# Tuning a minibinder against a bacterial DUF374 protein

The starting design is a 75-residue minibinder that rests a helix and several strands against a largely helical face of its target, a bacterial DUF374 domain-containing protein. The structures and effects described here all come from computation, with nothing measured at the bench.

Target sequence: MISNSKKSSIASIILKLIYFCNVRFINGRSYFESEIKSGSSVLLCVWHSHLLSIVYDLRGLSFNALAGTHNDAEIISRVATKWGWKMIRGSSKKNGDKAYREIFKLLKKGGKTLFITPDGPSGPPKIPKMGIIRAAQVTGASIIPIGVYSTKKWGFTNWDTFYLEKPFGKIFIEYGPPIKFSKKHNADYCKKVLIDKMSEVENLSKLNAKKHT

Starting design: MEELSEEISFEEIWENYELVAANNEDFALLFQRADGRYVLLRIDLDDDDDDDDDMRYYELTEEEFRAIKEEFENQ

In silico complex, binder last:
Amino acid sequence: MISNSKKSSIASIILKLIYFCNVRFINGRSYFESEIKSGSSVLLCVWHSHLLSIVYDLRGLSFNALAGTHNDAEIISRVATKWGWKMIRGSSKKNGDKAYREIFKLLKKGGKTLFITPDGPSGPPKIPKMGIIRAAQVTGASIIPIGVYSTKKWGFTNWDTFYLEKPFGKIFIEYGPPIKFSKKHNADYCKKVLIDKMSEVENLSKLNAKKHT
Amino acid sequence: MEELSEEISFEEIWENYELVAANNEDFALLFQRADGRYVLLRIDLDDDDDDDDDMRYYELTEEEFRAIKEEFENQ
């Protein structure tokens, strides 16, 4: 019986408290910042399981993110909006490709930043959808891979498959060098490169966590 | 060229066809399957058009495919 507006307000407060009680360590932000300064559009990519950490970390910067279509994703979309994200909505149901249109439209402008989880909520986890790669190939946008490691977290299974950090932990965020795909790159190559680069930044985030213990 | 029937899902095209060429000005994408099917996707980027007509898929003959590919590559 609680409205989605009330649920998102409660979630926003709880999440802010959790993240306030975590220490964040961020490396490699200059890769992202250099791409923005060059005027390129940027696709910030993190695996879906770590989306909350990035939604919080990049709050208040008026960056774009793709809104989810599931009922349970509506609460997270409302929280992100409260935190200053510009949410791009896809059409419902049979028009799943409409999200790709909105992505192309945004990235074609140049100088735009879009946050997305390339494996999506329905998975399989850590296997990217080709639509994101196609958008980068056609628009010339740079992909910036992001790895996240949190020392204390719960796994969520009810409405998505992402982690929620526990309070009093440490969160390590790694940005990697930009990836550019051209129209000459075939699908298997692009998938492998993106997976490998995403794995590299996740491994680096874990390595940096070891340095702080 | 014929508008694509719903027998081929857009997910199949996006995930499994190769992107062969694109027209940067009109935002059209040319796809090819390894065994010889050809699809042109036209994306309407008009700011006020959010209906189902924004994404139009067309199946091409080989002759049409080669002509469009040459056109896209010469721009």
């Amino acid at each position: 019986m609680i409205s989605n507006s009330k649920k998102s307000s409660i979630a926003s407060i709880i999440l802010k408290l959790i993240y306030f009680c975590n220490v964040r360590f961020i490396n490699g932000r200059s890769y992202f910042e250099s791409e923005i300064k060059s005027g390129s559009s940027v696709l910030l990519c993190v695996w879906h399981s770590h989306l909350l950490s990035i939604v919080y970390d990049l709050r208040g910067l008026s960056f774009n993110a793709l809104a989810g279509t599931h009922n349970d994703a509506e609460i997270i979309s409302r929280v992100a909006t409260k935190w200053g994200w510009k949410m791009i909505r896809g059409s419902s149901k049979k028009n799943g490709d409409k999200a790709y249109r909105e992505i192309f439209k945004l990235l074609k402008k140049g100088g735009k930043t879009l946050f997305i989880t390339p494996d999506g909520p329905s998975g399989p986890p850590k296997i990217p959808k080709m639509g994101i790669i196609r958008a980068a190939q056609v628009t010339g946008a740079s992909i910036i891979p992001i790895g996240v490691y949190s020392t204390k977290k719960w796994g969520f299974t009810n409405w998505d498959t992402f982690y929620l950090e526990k309070p009093f932990g440490k969160i390590f965020i790694e940005y990697g060098p930009p990836i550019k795909f051209s129209k000459k790159h075939n699908a298997d190559y692009c998938k492998k490169v993106l997976i490998d680069k995403m794995s590299e930044v996740e491994n680096l985030s874990k390595l940096n966590a070891k340095k702080h213990t | 060229m014929e508008e694509l029937s719903e027998e081929i899902s857009f997910e199949e095209i996006w995930e499994n066809y190769e992107l062969v060429a694109a027209n940067n000005e009109d935002f059209a994408l040319l796809f090819q399957r390894a065994d010889g099917r050809y699809v042109l996707l036209r994306i309407d980027l008009d700011d006020d058009d959010d209906d189902d007509d924004d994404m139009r898929y067309y199946e091409l003959t080989e002759e049409e495919f080669r002509a469009i590919k040459e056109e896209f590559e010469n721009q």

The binder's Trp14 sits among the target's Tyr100, Phe104, Gly131 and Arg134, while its Phe27 and Leu29 cover Phe104 and Val138. An acidic binder loop faces the target's Lys98, Arg101 and Lys105. Throughout, residues numbered up to 75 are the binder's, and higher numbers are the target's. Each variant is built on the running best and compared with it.

1. Together, E18S and I43T decrease the binder's predicted affinity. Glu18, on the first strand, touches the target's Asn186 and hydrogen-bonds to the backbone of Ala187, whereas the shorter serine makes no lasting contact. On the third strand, Thr43 gains a hydrogen bond to Arg101 but gives up isoleucine's contact with Phe104. Either loss could matter, and the starting design remains the running best.

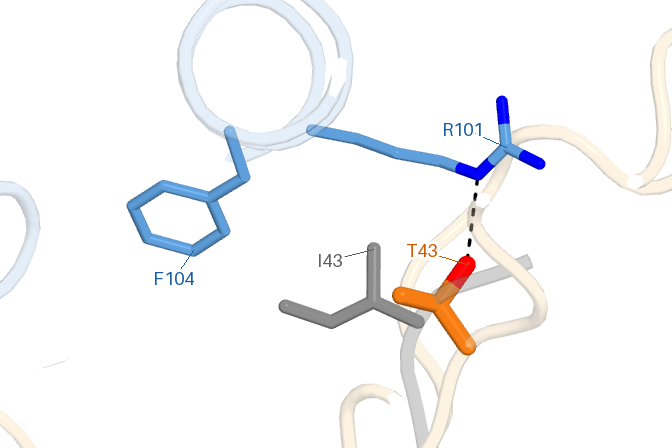
I43T beside the target's Arg101 and Phe104, with the old side chain in gray, the new one in orange and target residues in blue. Dashes in these pictures mark polar contacts in a single prediction; a bond that most other predictions lack is treated as absent in the text.

2. For W14F, the computed call is better. The smaller ring on the binder's helix keeps Phe104 and Arg134, lets go of Tyr100 and Gly131 in this model, and adds a backbone hydrogen bond to Arg134. Nearby, Glu15 forms a salt bridge with the target's Lys191. Phenylalanine may let the helix settle more comfortably, and this becomes the running best.

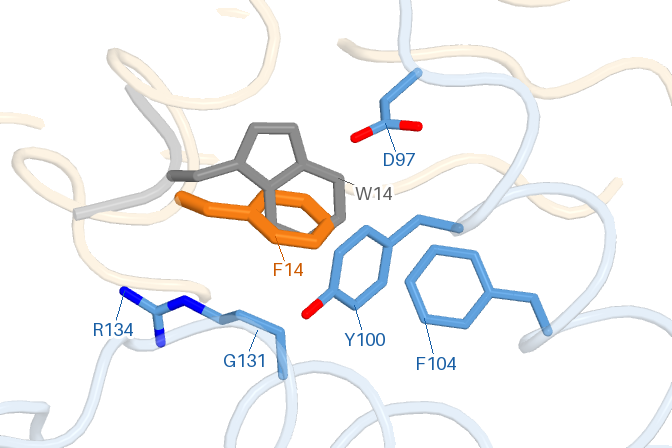
W14F with the target's Asp97, Tyr100, Phe104, Gly131 and Arg134.

3. E7N with N24M appears to impair modelled binding. Both are loop positions, and residue 7 has no stable hold on the target in either form. Met24 keeps asparagine's backbone hydrogen bond to Lys108 and adds contact with Val138. The contacts do not explain the decline, and both changes are dropped.

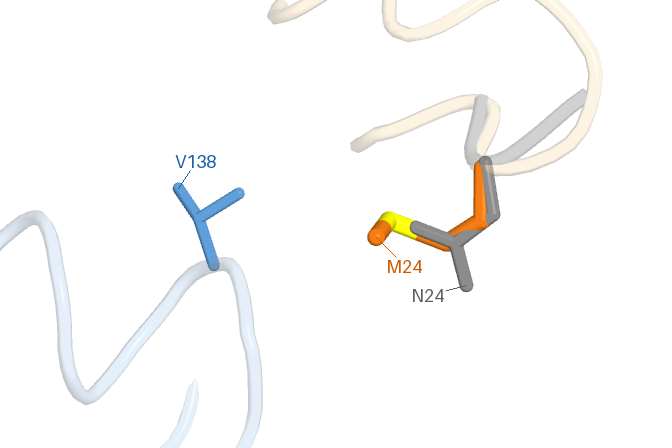
N24M and the target's Val138.

4. I8A with D51S likely leaves complex formation about as it was. Loop residue 8 stays clear of the target, and residue 51 only grazes Lys98, whether aspartate or serine. Neither side chain seems to contribute much, and the running best stands.

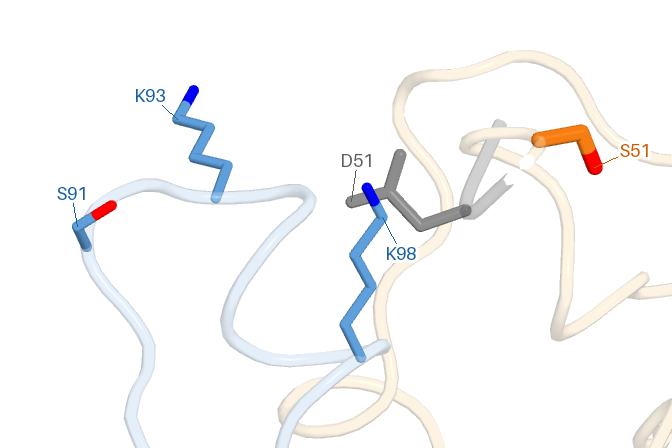
D51S with the target's Ser91, Lys93 and Lys98.

5. The M55I change increases predicted affinity. In the running best, this fourth-strand methionine leans only on Arg101, while isoleucine also meets Asp97 and Lys98. Phe10 gains contact with Phe104 and a backbone hydrogen bond to Asp97. A branched residue suits a strand and may steady this edge against the target's helix. Ile55 is carried forward.

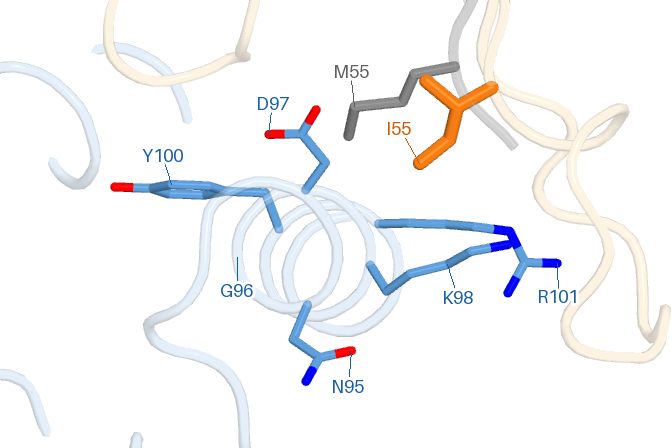
M55I beside the target's Asn95, Gly96, Asp97, Lys98, Tyr100 and Arg101.

6. Y17P plus Y57K gets a computed call of worse. Tyr17, in the loop after the helix, hydrogen-bonds to Arg134 through its backbone, but proline only brushes that residue. On the fourth strand, Lys57 replaces tyrosine's hydrogen bond to Asp97 with a salt bridge. The binder shifts, and Glu18 loses its bond to Ala187. Proline's rigid backbone is a plausible cause, though the pair cannot be separated here. Neither is kept.

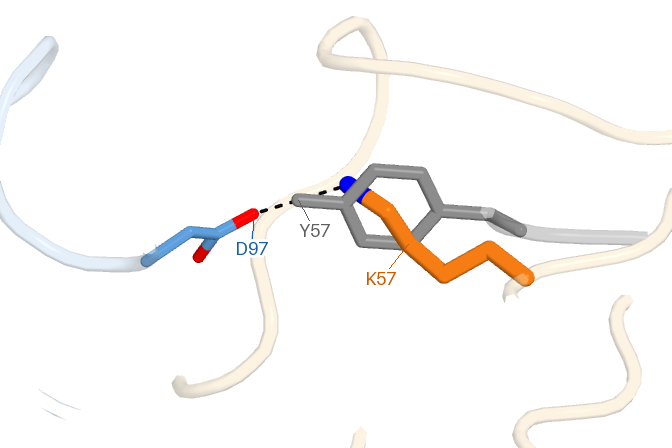
Y57K and the target's Asp97.

7. Y17P with L45V appears to impair predicted binding severely. Beforehand, Tyr17 bonds to Arg134 and the loop residue Leu45 lies against Lys105. The variant has no reliable placement on the target, so its contacts cannot be read. Proline may distort one loop while valine shortens the other's reach. The running best is unchanged.

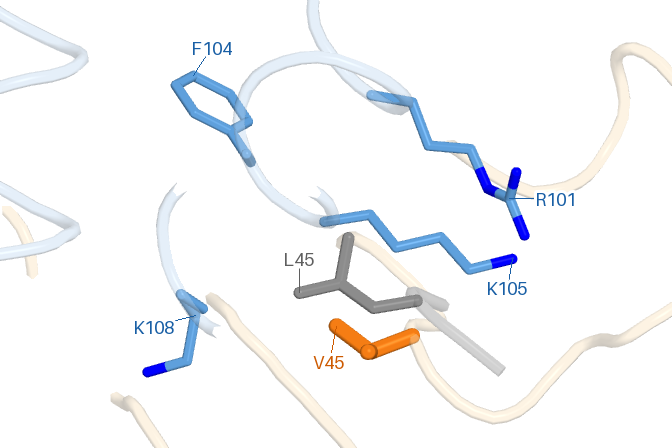
L45V laid onto the earlier design's pose, with the target's Arg101, Phe104, Lys105 and Lys108.

8. A22V with Y57F likely favors complex formation. On the first strand, Ala22 touches Lys183, whereas valine meets the nonpolar Val138. Phe57 lacks tyrosine's hydroxyl and loses the hydrogen bond to Asp97, while Leu45 picks up Lys108. Better nonpolar packing may outweigh the lost bond, but neither change is tested alone. Both enter the running best.

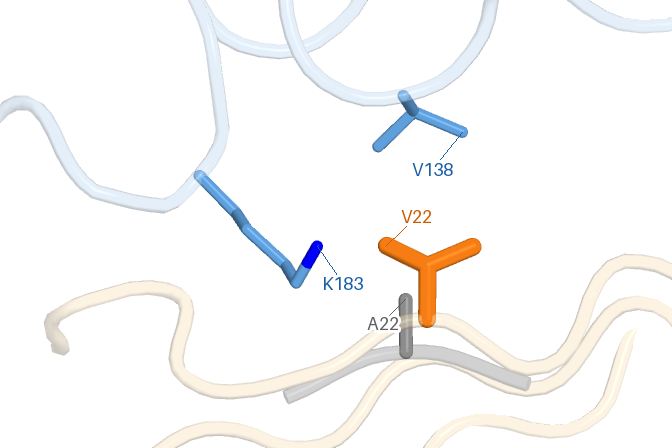
A22V with the target's Val138 and Lys183.

9. The E18R change decreases predicted affinity. Glutamate's contacts with Asn186 and Ala187 disappear, including the hydrogen bond, and arginine merely skims Arg134. A carboxylate can accept a bond from the target's backbone, which arginine's side chain cannot, and positive charge probably sits poorly near Arg134. This fits the earlier decline with serine, and Glu18 stays.

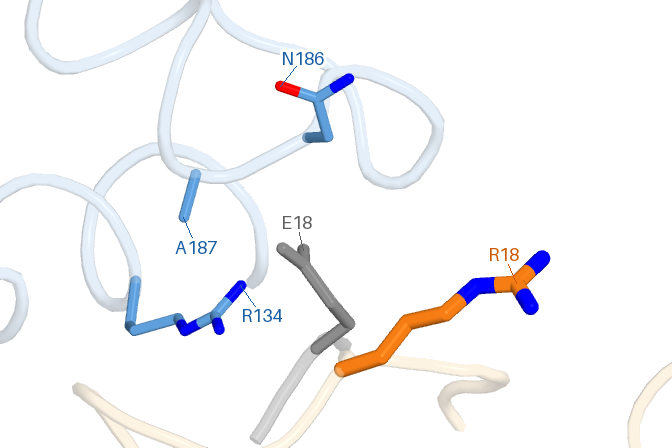
E18R with the target's Arg134, Asn186 and Ala187.

10. For F10L with F14I, the computed call is far worse. In the running best, both helix rings rest on Tyr100 and Phe104, with Phe10 also meeting Asp97 and Phe14 reaching Gly131 and Arg134. With both replaced, no dependable pose emerges. Removing the two rings may leave this patch underfilled, and the variant is set aside.

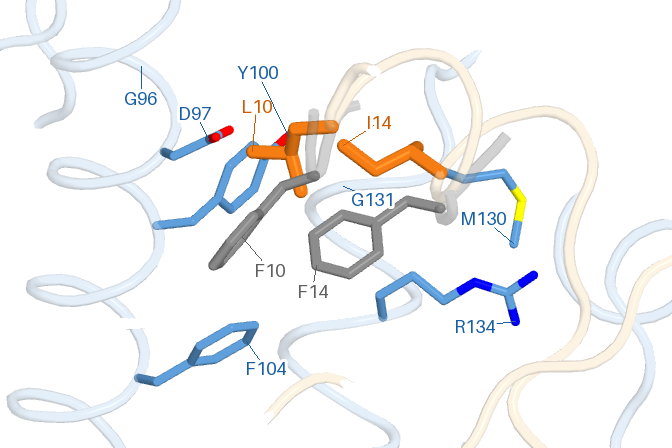
F14I and F10L laid onto the earlier design's pose, with target residues including Asp97, Tyr100, Phe104 and Arg134.

11. E6D with F10L appears to have no real effect on modelled binding. Loop residue 6 makes no lasting contact either way. Leu10 loses Phe104 but stays against Asp97 and Tyr100 and keeps its backbone hydrogen bond. Leucine seems tolerable here, which points to F14I, alone or in combination, as the previous variant's problem. The running best stands.

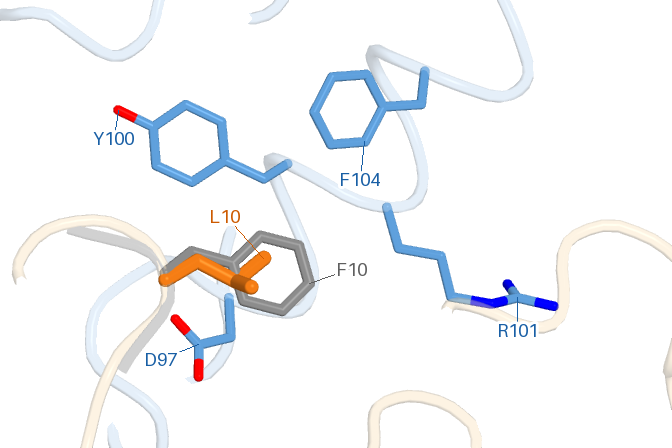
F10L with the target's Asp97, Tyr100, Arg101 and Phe104.

12. F10L with F57K likely favors complex formation. Leu10 again keeps Asp97 and Tyr100 while releasing Phe104. Where Phe57 hardly reaches Asp97, lysine forms a salt bridge with it. Since the previous Leu10 variant was about neutral, this charge pairing is the likelier source of the gain, which also casts suspicion on proline in variant 6. Both changes are carried forward.

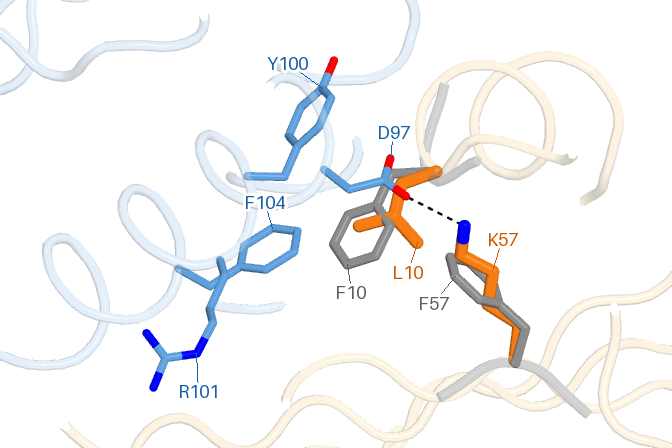
F10L and F57K with the target's Asp97, Tyr100, Arg101 and Phe104.

13. Together, Y17P and Q32F sharply decrease predicted affinity. Residue 32, on the second strand, has no steady contact before or after. Pro17 loses the backbone bond to Arg134 and only grazes Ala187, the binder shifts, and Glu18 comes away from Asn186 and Ala187. Every Pro17 variant so far has fared worse, suggesting that proline upsets this loop, although it never appears alone. Neither change is kept.

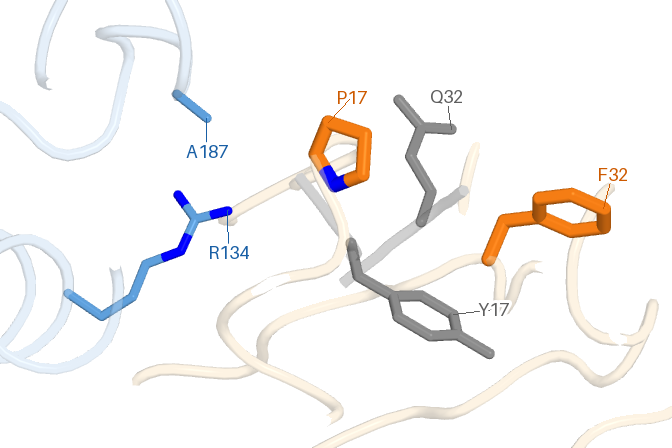
Y17P and Q32F with the target's Arg134 and Ala187.

14. For N16L, the computed call is far worse. Asn16, at the end of the helix, has no stable target contact, yet the leucine variant cannot be placed with confidence. The contacts offer no explanation, though asparagine may help shape the turn into residues 17 and 18. Asn16 stays.

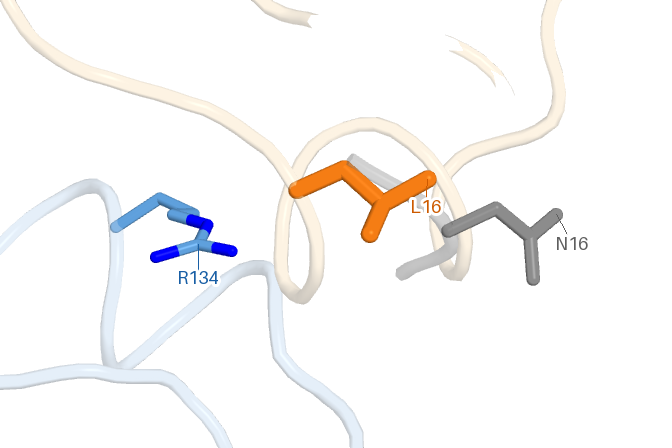
N16L laid onto the earlier design's pose, with the target's Arg134.

15. L29W appears to impair predicted binding. On the second strand, leucine touches Val138, and tryptophan reaches Phe104 as well. However, Leu19 and Phe27 both lose Val138, and Glu11 loses its hydrogen bond to Tyr100. The bulky ring probably crowds out its neighbors, so Leu29 stays.

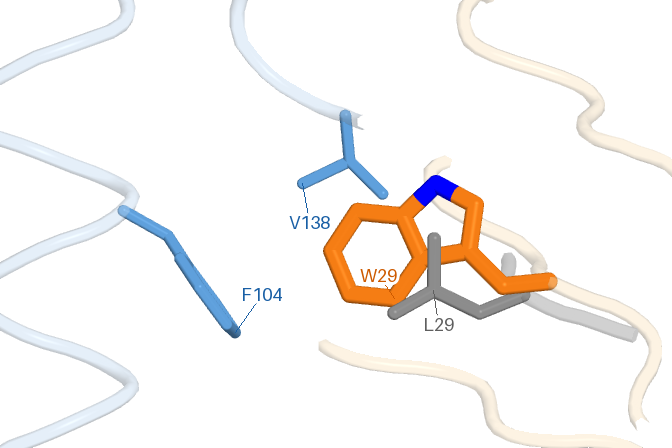
L29W with the target's Phe104 and Val138.

The overall best is variant 12, which differs from the start by F10L, W14F, A22V, M55I and Y57K. Its modelled interface is confident, and its predicted binding is far better than the starting design's.

Final design: MEELSEEISLEEIFENYELVAVNNEDFALLFQRADGRYVLLRIDLDDDDDDDDDIRKYELTEEEFRAIKEEFENQ

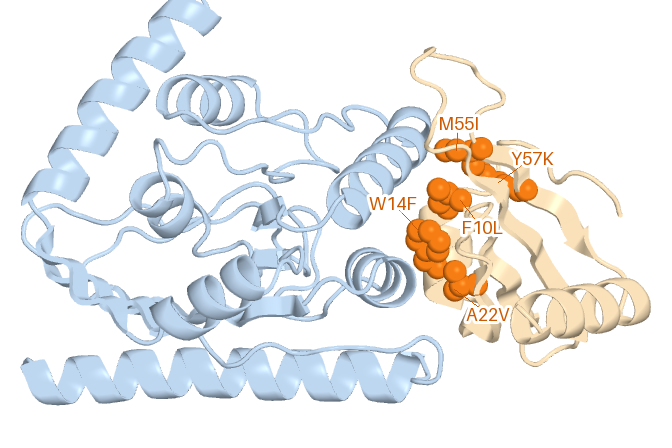
The final complex, with the target in pale blue, the binder in pale orange and side chains that differ from the start as orange spheres.

For this target, the predictions favor a snug nonpolar center over Tyr100, Phe104 and Val138. On the binder, that means phenylalanine at 14, leucine or phenylalanine at 10, and leucine rather than tryptophan at 29, supported by Leu19, Val22, Phe27, Ile43 and Leu45. Around that center, they favor glutamate at 18 for the target's Ala187 backbone, isoleucine at 55 and lysine at 57 beside Asp97, and backbone bonds from residues 14 and 17 to Arg134. The final model also pairs the binder's Glu15, Asp48 and Asp54 with the target's Lys191, Lys105 and Arg101.

The predictions argue against proline at 17, arginine or serine at 18, replacing both helix rings at once, and leucine at 16, a position that matters despite having no steady contact with the target.